The target was the divalent-cation tolerance protein CutA from Hyphomicrobiales: MIDTDDPIRLIYSTFATIEDAERCGSALVTQKLAACVNILPRMISIYEWNAALSHEEEVVMIVKTRQAVLERALTALQDLHPYDTPALIVLDTVSVNPAYADWLRAQTRAS

The starting binder was a 120-residue nanobody: ELQLVESGGGLVQAGGSLTVSCAASGDTSGIKIMGWSRQAPGKERELVAEIGFRGATYYADTVKGRFTISRDNAKNTLYLQMNSLKPEDTAMYYCAAALGEGRTESKKHWGQGTQVTVSG

Predicted complex (target, then binder):
């Protein structure tokens, strides 16, 4: 069912603003490093900073790509990301419906 | 202190080409992202292109395929090659540099701009 030679990968990343997420996402899609990106415009981030618990609003971006372009996608995303230490977390996929996987691979094929 | 100086602007006929450049000097060690923005008379400044230290690029839809951004990290110089120029590309072109900061960027540095005028 899944193409184990070139599996589909997701990249989870977060941003302070929608504008930054849109800019980075557009760059990945137009360069065929991602088939699409999904931007979730509001997320609550809870973490400890300087011994204090912080609550901040952020933006989530999920990048849909494939293993063959993954390293290039990660490099580009880190290079354009406004954070010094951005979250760039790669997620595996257990299953992807074949029609969507075919479309995704076509969108990330250099031509 | 970081300083950005643009050059290379001028008058060019529609369909022509022009390269603008930006020299960064002073405290350049923290620069992560460099880019070009432009402002036409009576309009808001718009982002044209950006490039990361390792060469990843972003282009606005209005210039995609016609403009090429590049940077020479050894010379701390940013370039914008503009081809197939149109009258609507007429604007003051500003160089910007962003320093990397923890979770968010807190300051962009801007140059004084170089005028590009496309006639015809």
């Amino acid at each position: 069912m899944i193409d184990t030679d070139d599996p589909i990968r997701l990249i989870y990343s977060t941003f302070a603003t929608i504008e930054d997420a849109e800019r980075c996402g557009s760059a990945l899609v137009t360069q065929k490093l991602a088939a699409c990106v999904n931007i979730l415009p509001r997320m609550i981030s809870i973490y400890e900073w300087n011994a204090a618990l912080s609550h901040e609003e952020e933006v989530v971006m999920i990048v849909k790509t494939r293993q063959a372009v993954l390293e290039r996608a990660l490099t580009a995303l880190q290079d354009l990301h406004p954070y010094d230490t951005p979250a760039l977390i790669v997620l595996d996929t257990v299953s992807v419906n074949p029609a969507y996987a075919d479309w995704l691979r076509a969108q990330t094929r250099a031509s | 202190e970081l300083q950005l100086v643009e050059s290379g602007g001028g008058l060019v006929q529609a369909g022509g080409s022009l390269t603008v450049s930006c020299a960064a000097s002073g405290d350049t060690s923290g620069i992560k992202i460099m880019g070009w923005s432009r402002q036409a008379p009576g309009k808001e400044r718009e982002l044209v292109a950006e490039i990361g230290f390792r060469g990843a690029t972003y282009y606005a839809d209005t210039v995609k395929g016609r403009f090429t951004i590049s940077r020479d990290n050894a010379k701390n110089t940013l370039y914008l090659q503009m081809n197939s120029l149109k009258p609507e590309d007429t604007a003051m072109y500003y160089c910007a540099a962003a320093l990397g900061e923890g979770r968010t960027e807190s300051k962009k540095h801007w140059g004084q701009g170089t005028q590009v005028t496309v006639s015809g």

The site on CutA combined helical surface around R23 and D79, the loop from H81 to D84, and nearby strand residues such as E58. The nanobody's CDR2 hydrogen-bonded to target D79 through the backbone of residues 53 to 56, while its E50 and Y58 met target R23. CDR1 reached the target between Q78 and H81, and CDR3 lay against target Y83, D84 and E58. Residues are numbered sequentially along each chain, without an antibody numbering scheme.

All structures and binding outcomes described here were computed, and none was measured. Each design carried one substitution in the running best and was compared with it.

The first design, G52K in CDR2, was strongly disfavored by the calculation. G52 had only grazed target D79 and L80, and with lysine there the nanobody could not be placed reliably. Glycine has no side chain, so its light contact probably reflected a tight space, where a larger residue would push the neighboring backbone away from D79.

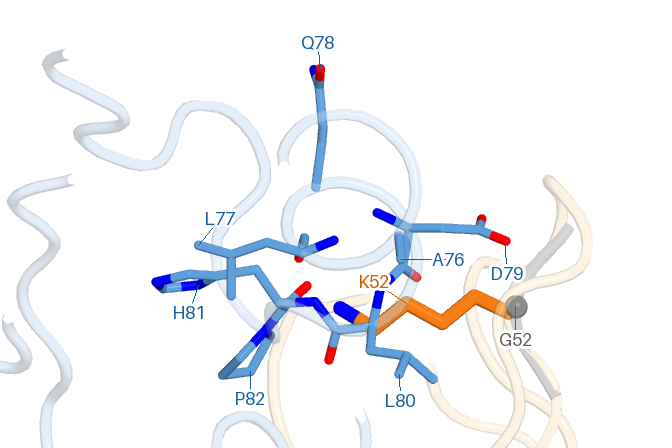
G52K laid onto the earlier pose, with the old residue in gray, the new side chain in orange and target residues A76 to P82 in blue. Throughout, dashed lines are the polar contacts of just the one model drawn; a bond that most other predictions lack is treated as absent in the text.

With K32E in CDR1, predicted affinity fell sharply. K32 had hydrogen-bonded to the backbone of target Q78 and H81, whereas the glutamate variant gave no dependable complex. Backbone carbonyls near the end of a helix suit a positive hydrogen-bond donor, and a carboxylate would probably be repelled by them.

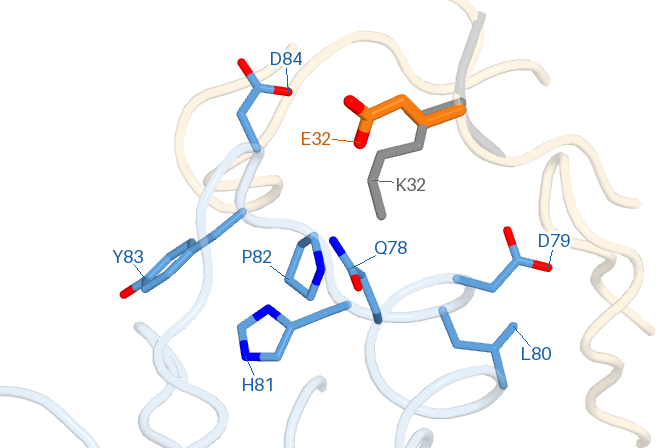
K32E laid onto the earlier pose, beside target Q78 to D84.

The CDR3 substitution E101P lowered predicted affinity. E101 had made only marginal contact with target D84, yet the proline variant had no well-defined binding mode. So small a contact does not explain the loss. Proline lacks an amide hydrogen and restricts the backbone, which may have altered how the loop met the target.

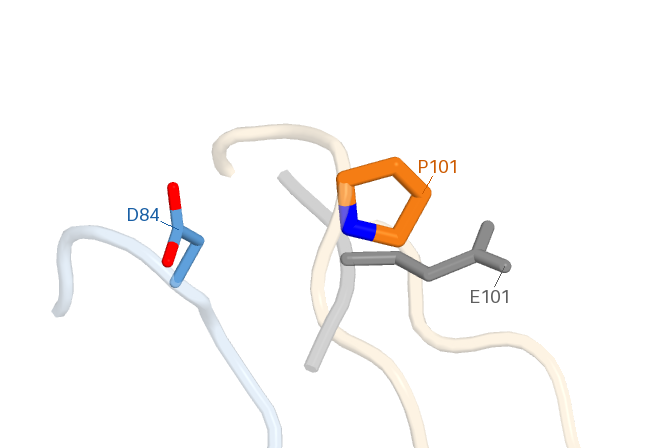
E101P beside target D84.

R54Y, in CDR2, brought a large fall in predicted affinity. R54 had rested against target D79 and hydrogen-bonded to it through the backbone, and no trustworthy pose emerged with tyrosine. Because tyrosine can offer the same backbone bond, the arginine side chain seemed to matter, perhaps as a flexible positive group beside the aspartate.

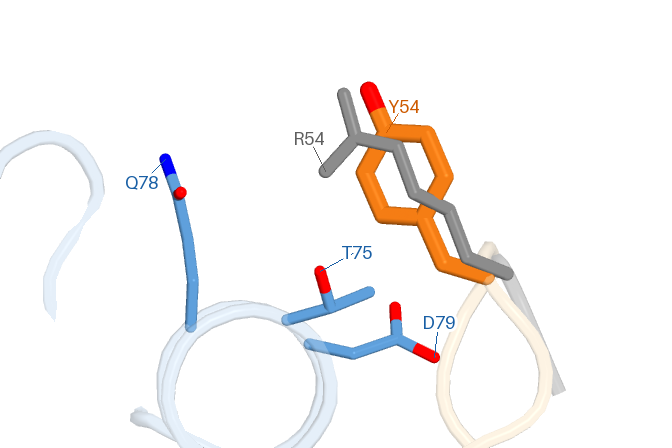
R54Y laid onto the earlier pose, near target T75, Q78 and D79.

The conservative CDR3 substitution R103K left predicted affinity about where it was. R103 had formed a salt bridge with target E58 and packed against Y83, while lysine only brushed these residues and Y47. Retaining the positive charge may have been enough despite the looser fit. The starting design remained the running best.

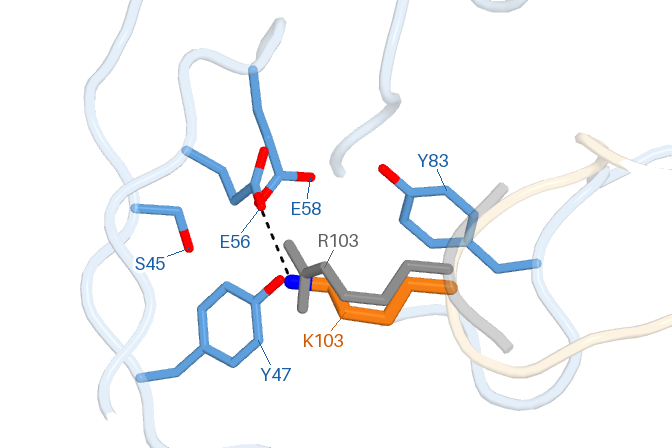
R103K among target S45, Y47, E56, E58 and Y83.

Predicted affinity rose with G102R, at the adjacent position. The glycine backbone had hydrogen-bonded to target D84, and arginine instead lay against target W49. A long side chain ending in a flat, positive guanidinium group is well suited to a tryptophan ring, and this packing plausibly outweighed the lost bonds. The design became the running best, and R102 was carried forward.

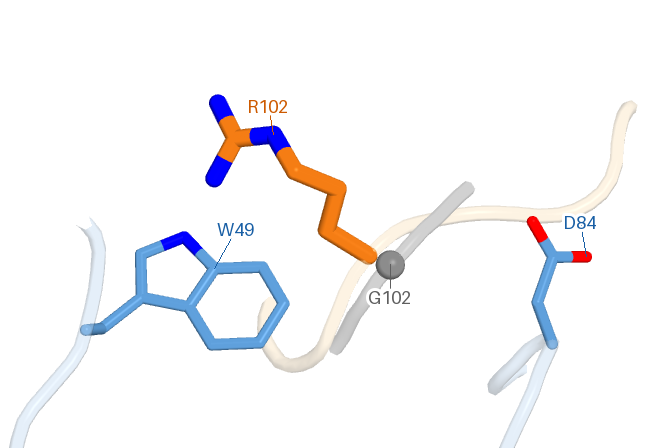
G102R with target W49 and D84.

On that background, G100K made no appreciable difference to predicted affinity. G100 had lightly touched target P82 and D84, and lysine packed against D84. Elsewhere, binder K32 exchanged a hydrogen bond to the backbone of target D79 for one to that of Y83. The rearrangement apparently offered no net benefit, and glycine was kept.

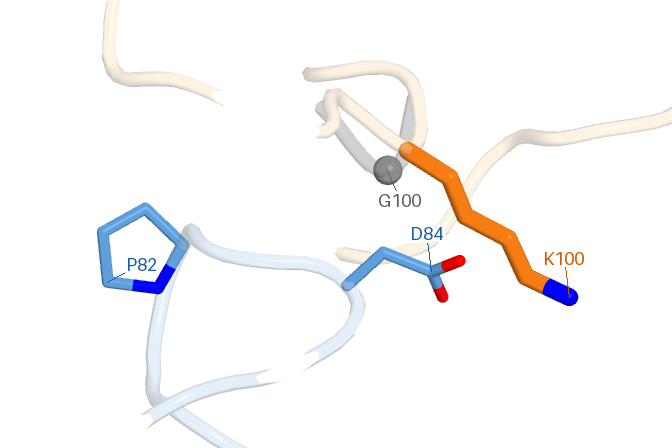
G100K with target P82 and D84.

The calculation heavily disfavored R54E. In place of arginine's packing and backbone bond to target D79, there was no reliable docking arrangement. Glutamate would set one negative charge beside another. Since neutral tyrosine had also fared badly, however, the loss of arginine itself was the likelier common cause.

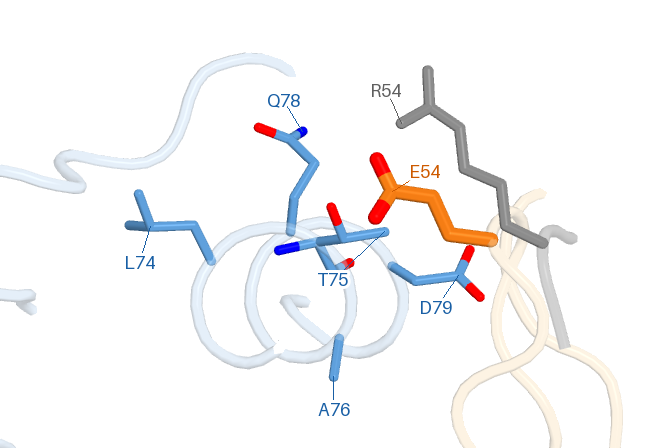
R54E laid onto the earlier pose, near target T75, Q78 and D79.

One residue along, G55N reduced predicted affinity steeply. The G55 backbone had been part of the hydrogen-bonding cradle around target D79, and the asparagine variant could not be positioned with confidence. Glycine readily adopts backbone angles that strain most other residues, and this CDR2 turn may have needed that freedom.

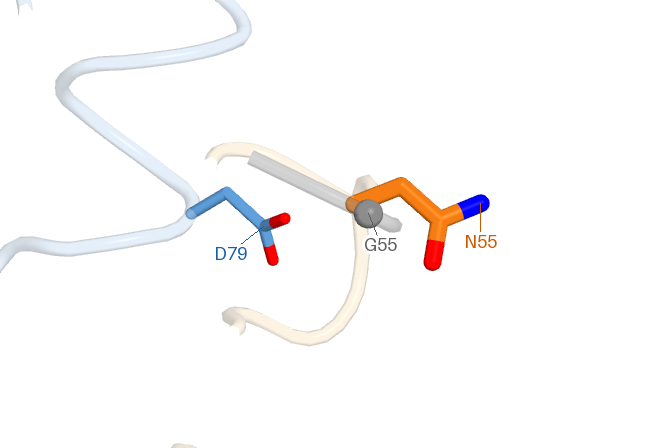
G55N laid onto the earlier pose, beside target D79.

A56G also caused a large drop in predicted affinity. A56 had nestled against target A76, D79 and L80 while its backbone bonded to D79, but glycine yielded no convincing complex. The substitution removed only a methyl group. That group probably filled a small nonpolar space on the helix and may also have steadied the turn.

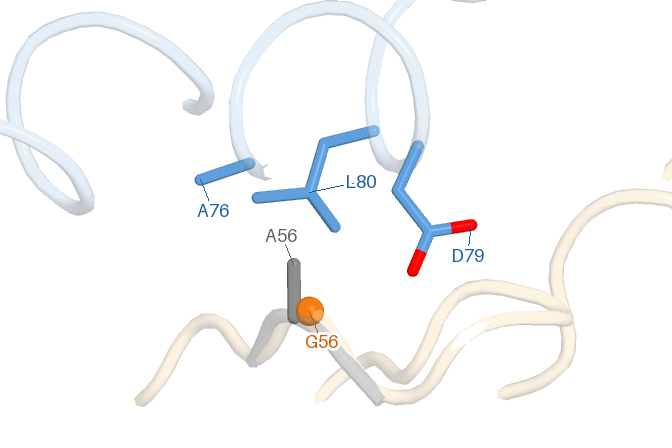
A56G with target A76, D79 and L80.

Y58D, further along CDR2, was strongly disfavored in the prediction. In the running best, Y58 lay against target R23, and with aspartate no pose was dependable. An acid might seem a natural partner for arginine, but this short side chain could hardly reproduce the broad surface of a ring.

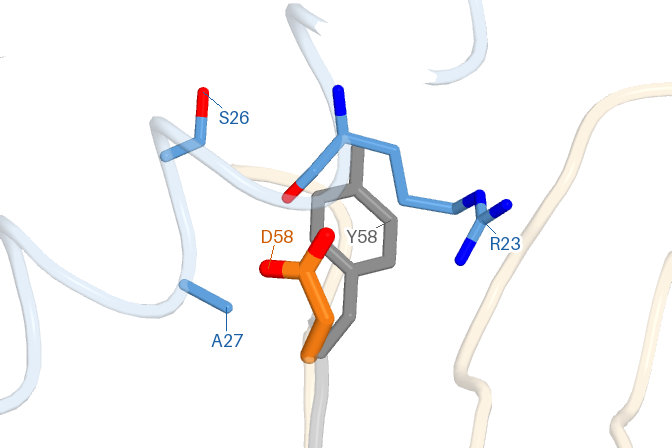
Y58D laid onto the earlier pose, near target R23, S26 and A27.

Predicted affinity fell far with K32S. The lysine had been donating hydrogen bonds to the backbone of target Q78, D79 and H81, and the serine variant had no secure placement. Serine can donate a hydrogen bond but is short and uncharged. Taken with K32E, this suggested a need for lysine's reach and positive charge.

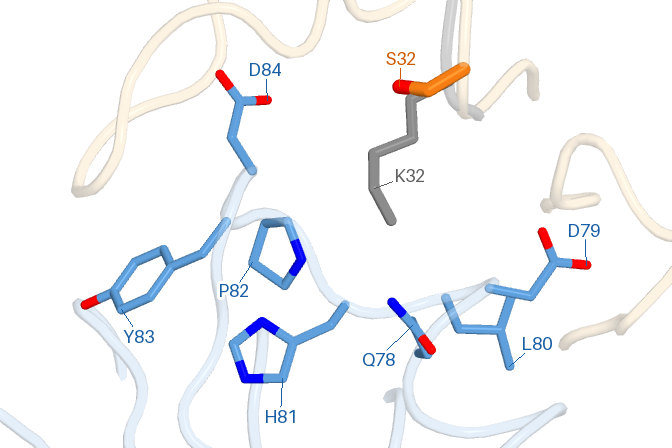
K32S beside target Q78 to D84.

The Y58K design came out far below the running best in predicted affinity. The ring that had covered target R23 was gone, and the model gave no clear alternative pose. Lysine could repel R23, although poor results with both an acid and a base pointed more directly to the missing aromatic packing.

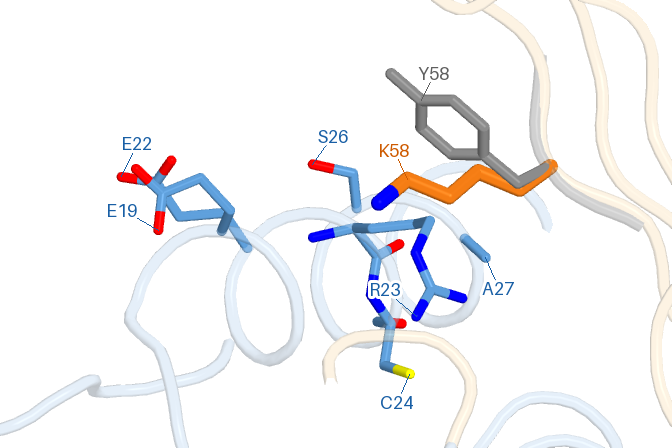
Y58K laid onto the earlier pose, near target E19, E22, R23 and S26.

Y58E likewise lowered predicted affinity greatly. Glutamate reaches farther than aspartate, yet it too left the complex undefined where tyrosine had packed against target R23. None of the charged replacements stood in for tyrosine, which supported the view that its flat ring was the important feature.

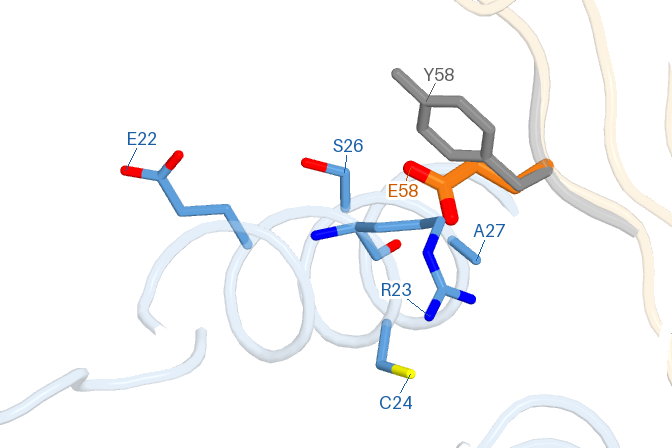
Y58E laid onto the earlier pose, near target E22, R23, S26 and A27.

With A98R in CDR3, predicted affinity rose sharply. A98 had made no consistent contact with CutA, whereas arginine reached target D20 and formed a salt bridge. It also came close to the like charge of target R23, a cost that the new ion pair appeared to outweigh. This design, carrying both R98 and R102, became the running best.

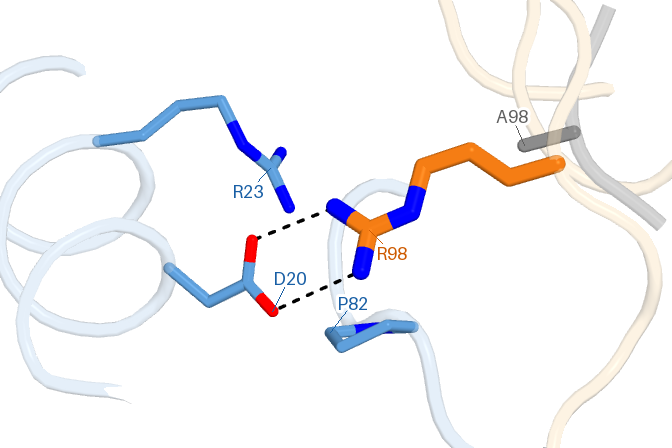
A98R with target D20, R23 and P82.

E101M was neither favored nor disfavored by the calculation. In the running best, E101 now made backbone-to-backbone hydrogen bonds with target P82 and D84 and packed against P82, but its charge lay near target D20. Methionine kept the bonds and packing, removed the like-charge pairing and added contact with target Y83. These contacts did not explain the lack of gain, and the substitution was not retained.

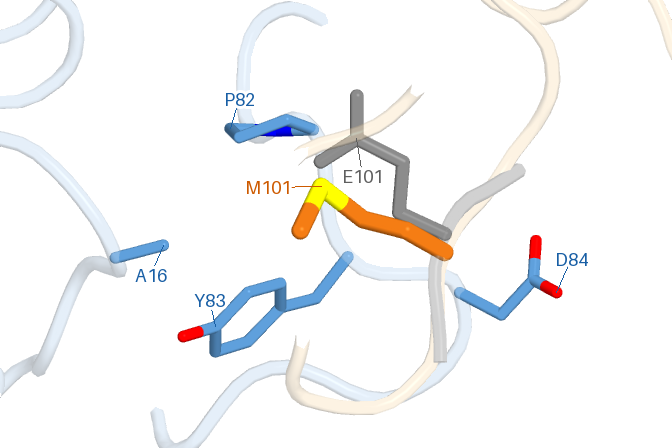
E101M with target A16, P82, Y83 and D84.

G52R sent predicted affinity far below that of the running best. Glycine's faint contact with target D79 and L80 gave way to a complex that could not be modelled reliably. As with lysine, there was probably too little room between CDR2 and the helix for a long side chain.

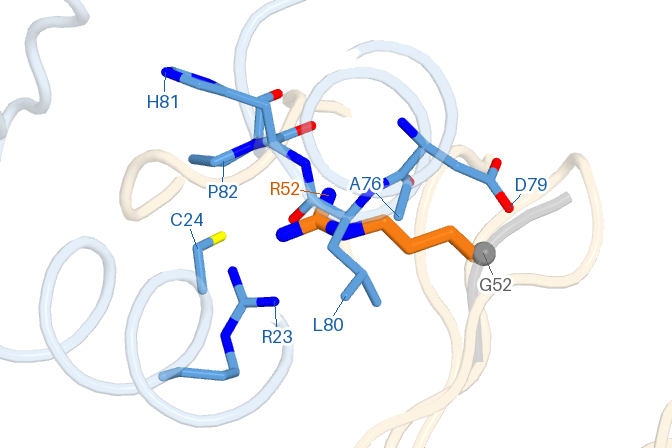
G52R laid onto the earlier pose, near target R23, D79 and L80.

The calculation favored E101V. Valine preserved the backbone bonds to target P82 and D84 and the packing against P82, added packing against Y83, and removed the negative charge near D20. Binder E105 also gained contact with target T17. Methionine had made the same local contacts without benefit, so charge removal alone seemed insufficient, and the compact, β-branched valine may have held the backbone in a better shape. V101 was carried into the new running best.

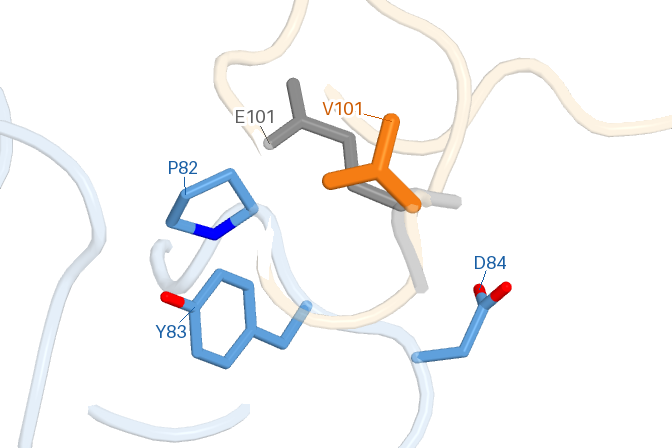
E101V with target P82, Y83 and D84.

G52E produced a steep fall in predicted affinity. Where glycine had skimmed target D79 and L80, the nanobody now took a different pose, with E52 hydrogen-bonded to target S54 and close to the like charge of target E56. Since side chains of either charge were disfavored at position 52, bulk was the most likely problem.

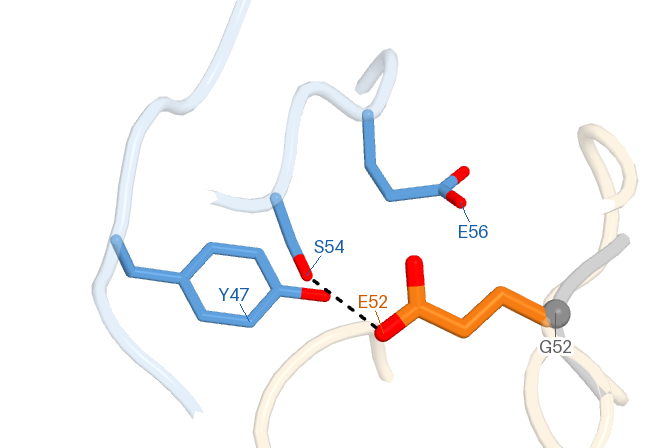
G52E with the earlier binder laid onto the variant's pose, near target Y47, S54 and E56.

The best design overall combined A98R, E101V and G102R. Its interface was modelled with confidence, and its predicted affinity was far above that of the starting nanobody.

Its sequence was: ELQLVESGGGLVQAGGSLTVSCAASGDTSGIKIMGWSRQAPGKERELVAEIGFRGATYYADTVKGRFTISRDNAKNTLYLQMNSLKPEDTAMYYCAARLGVRRTESKKHWGQGTQVTVSG

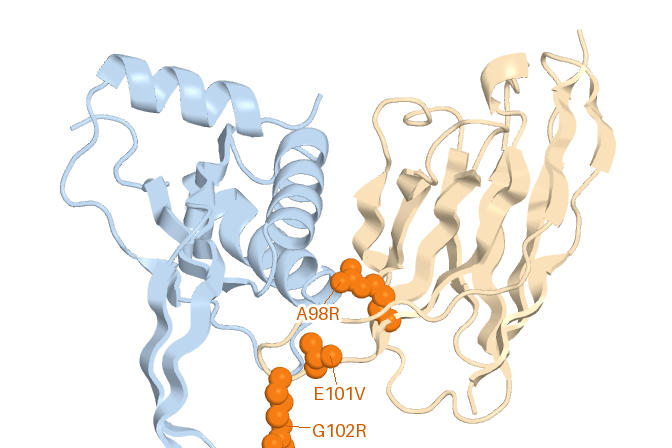
The whole final complex, with CutA in pale blue, the nanobody in pale orange and the side chains from A98R, E101V and G102R as orange spheres.

Taken together, the predictions favored a binder whose CDR2 fitted closely against the CutA helices, with the backbone of residues 53 to 56 hydrogen-bonded to target D79. That fit called for glycine at 52 and 55, arginine at 54 and the small methyl group of alanine at 56. On one side, the long, positive K32 bonded to target backbone around Q78 and H81. On the other, the aromatic Y58 lay over target R23, S26 and A27. Binder E50 paired with target R23 and binder I33 packed against target L80, although neither was varied.

CDR3 was where predicted affinity could be raised. The calculation preferred arginine at 98 to reach target D20, a compact nonpolar valine at 101 against target P82 and Y83, and arginine at 102 against target W49. Either arginine or lysine served at 103, near target E58, and lysine at 100 added nothing evident. The changes to avoid, according to the predictions, were bulky residues at 52, asparagine at 55, loss of the methyl group at 56, removal of the positive side chains at 32 and 54, a charged replacement for the ring at 58, and proline at 101.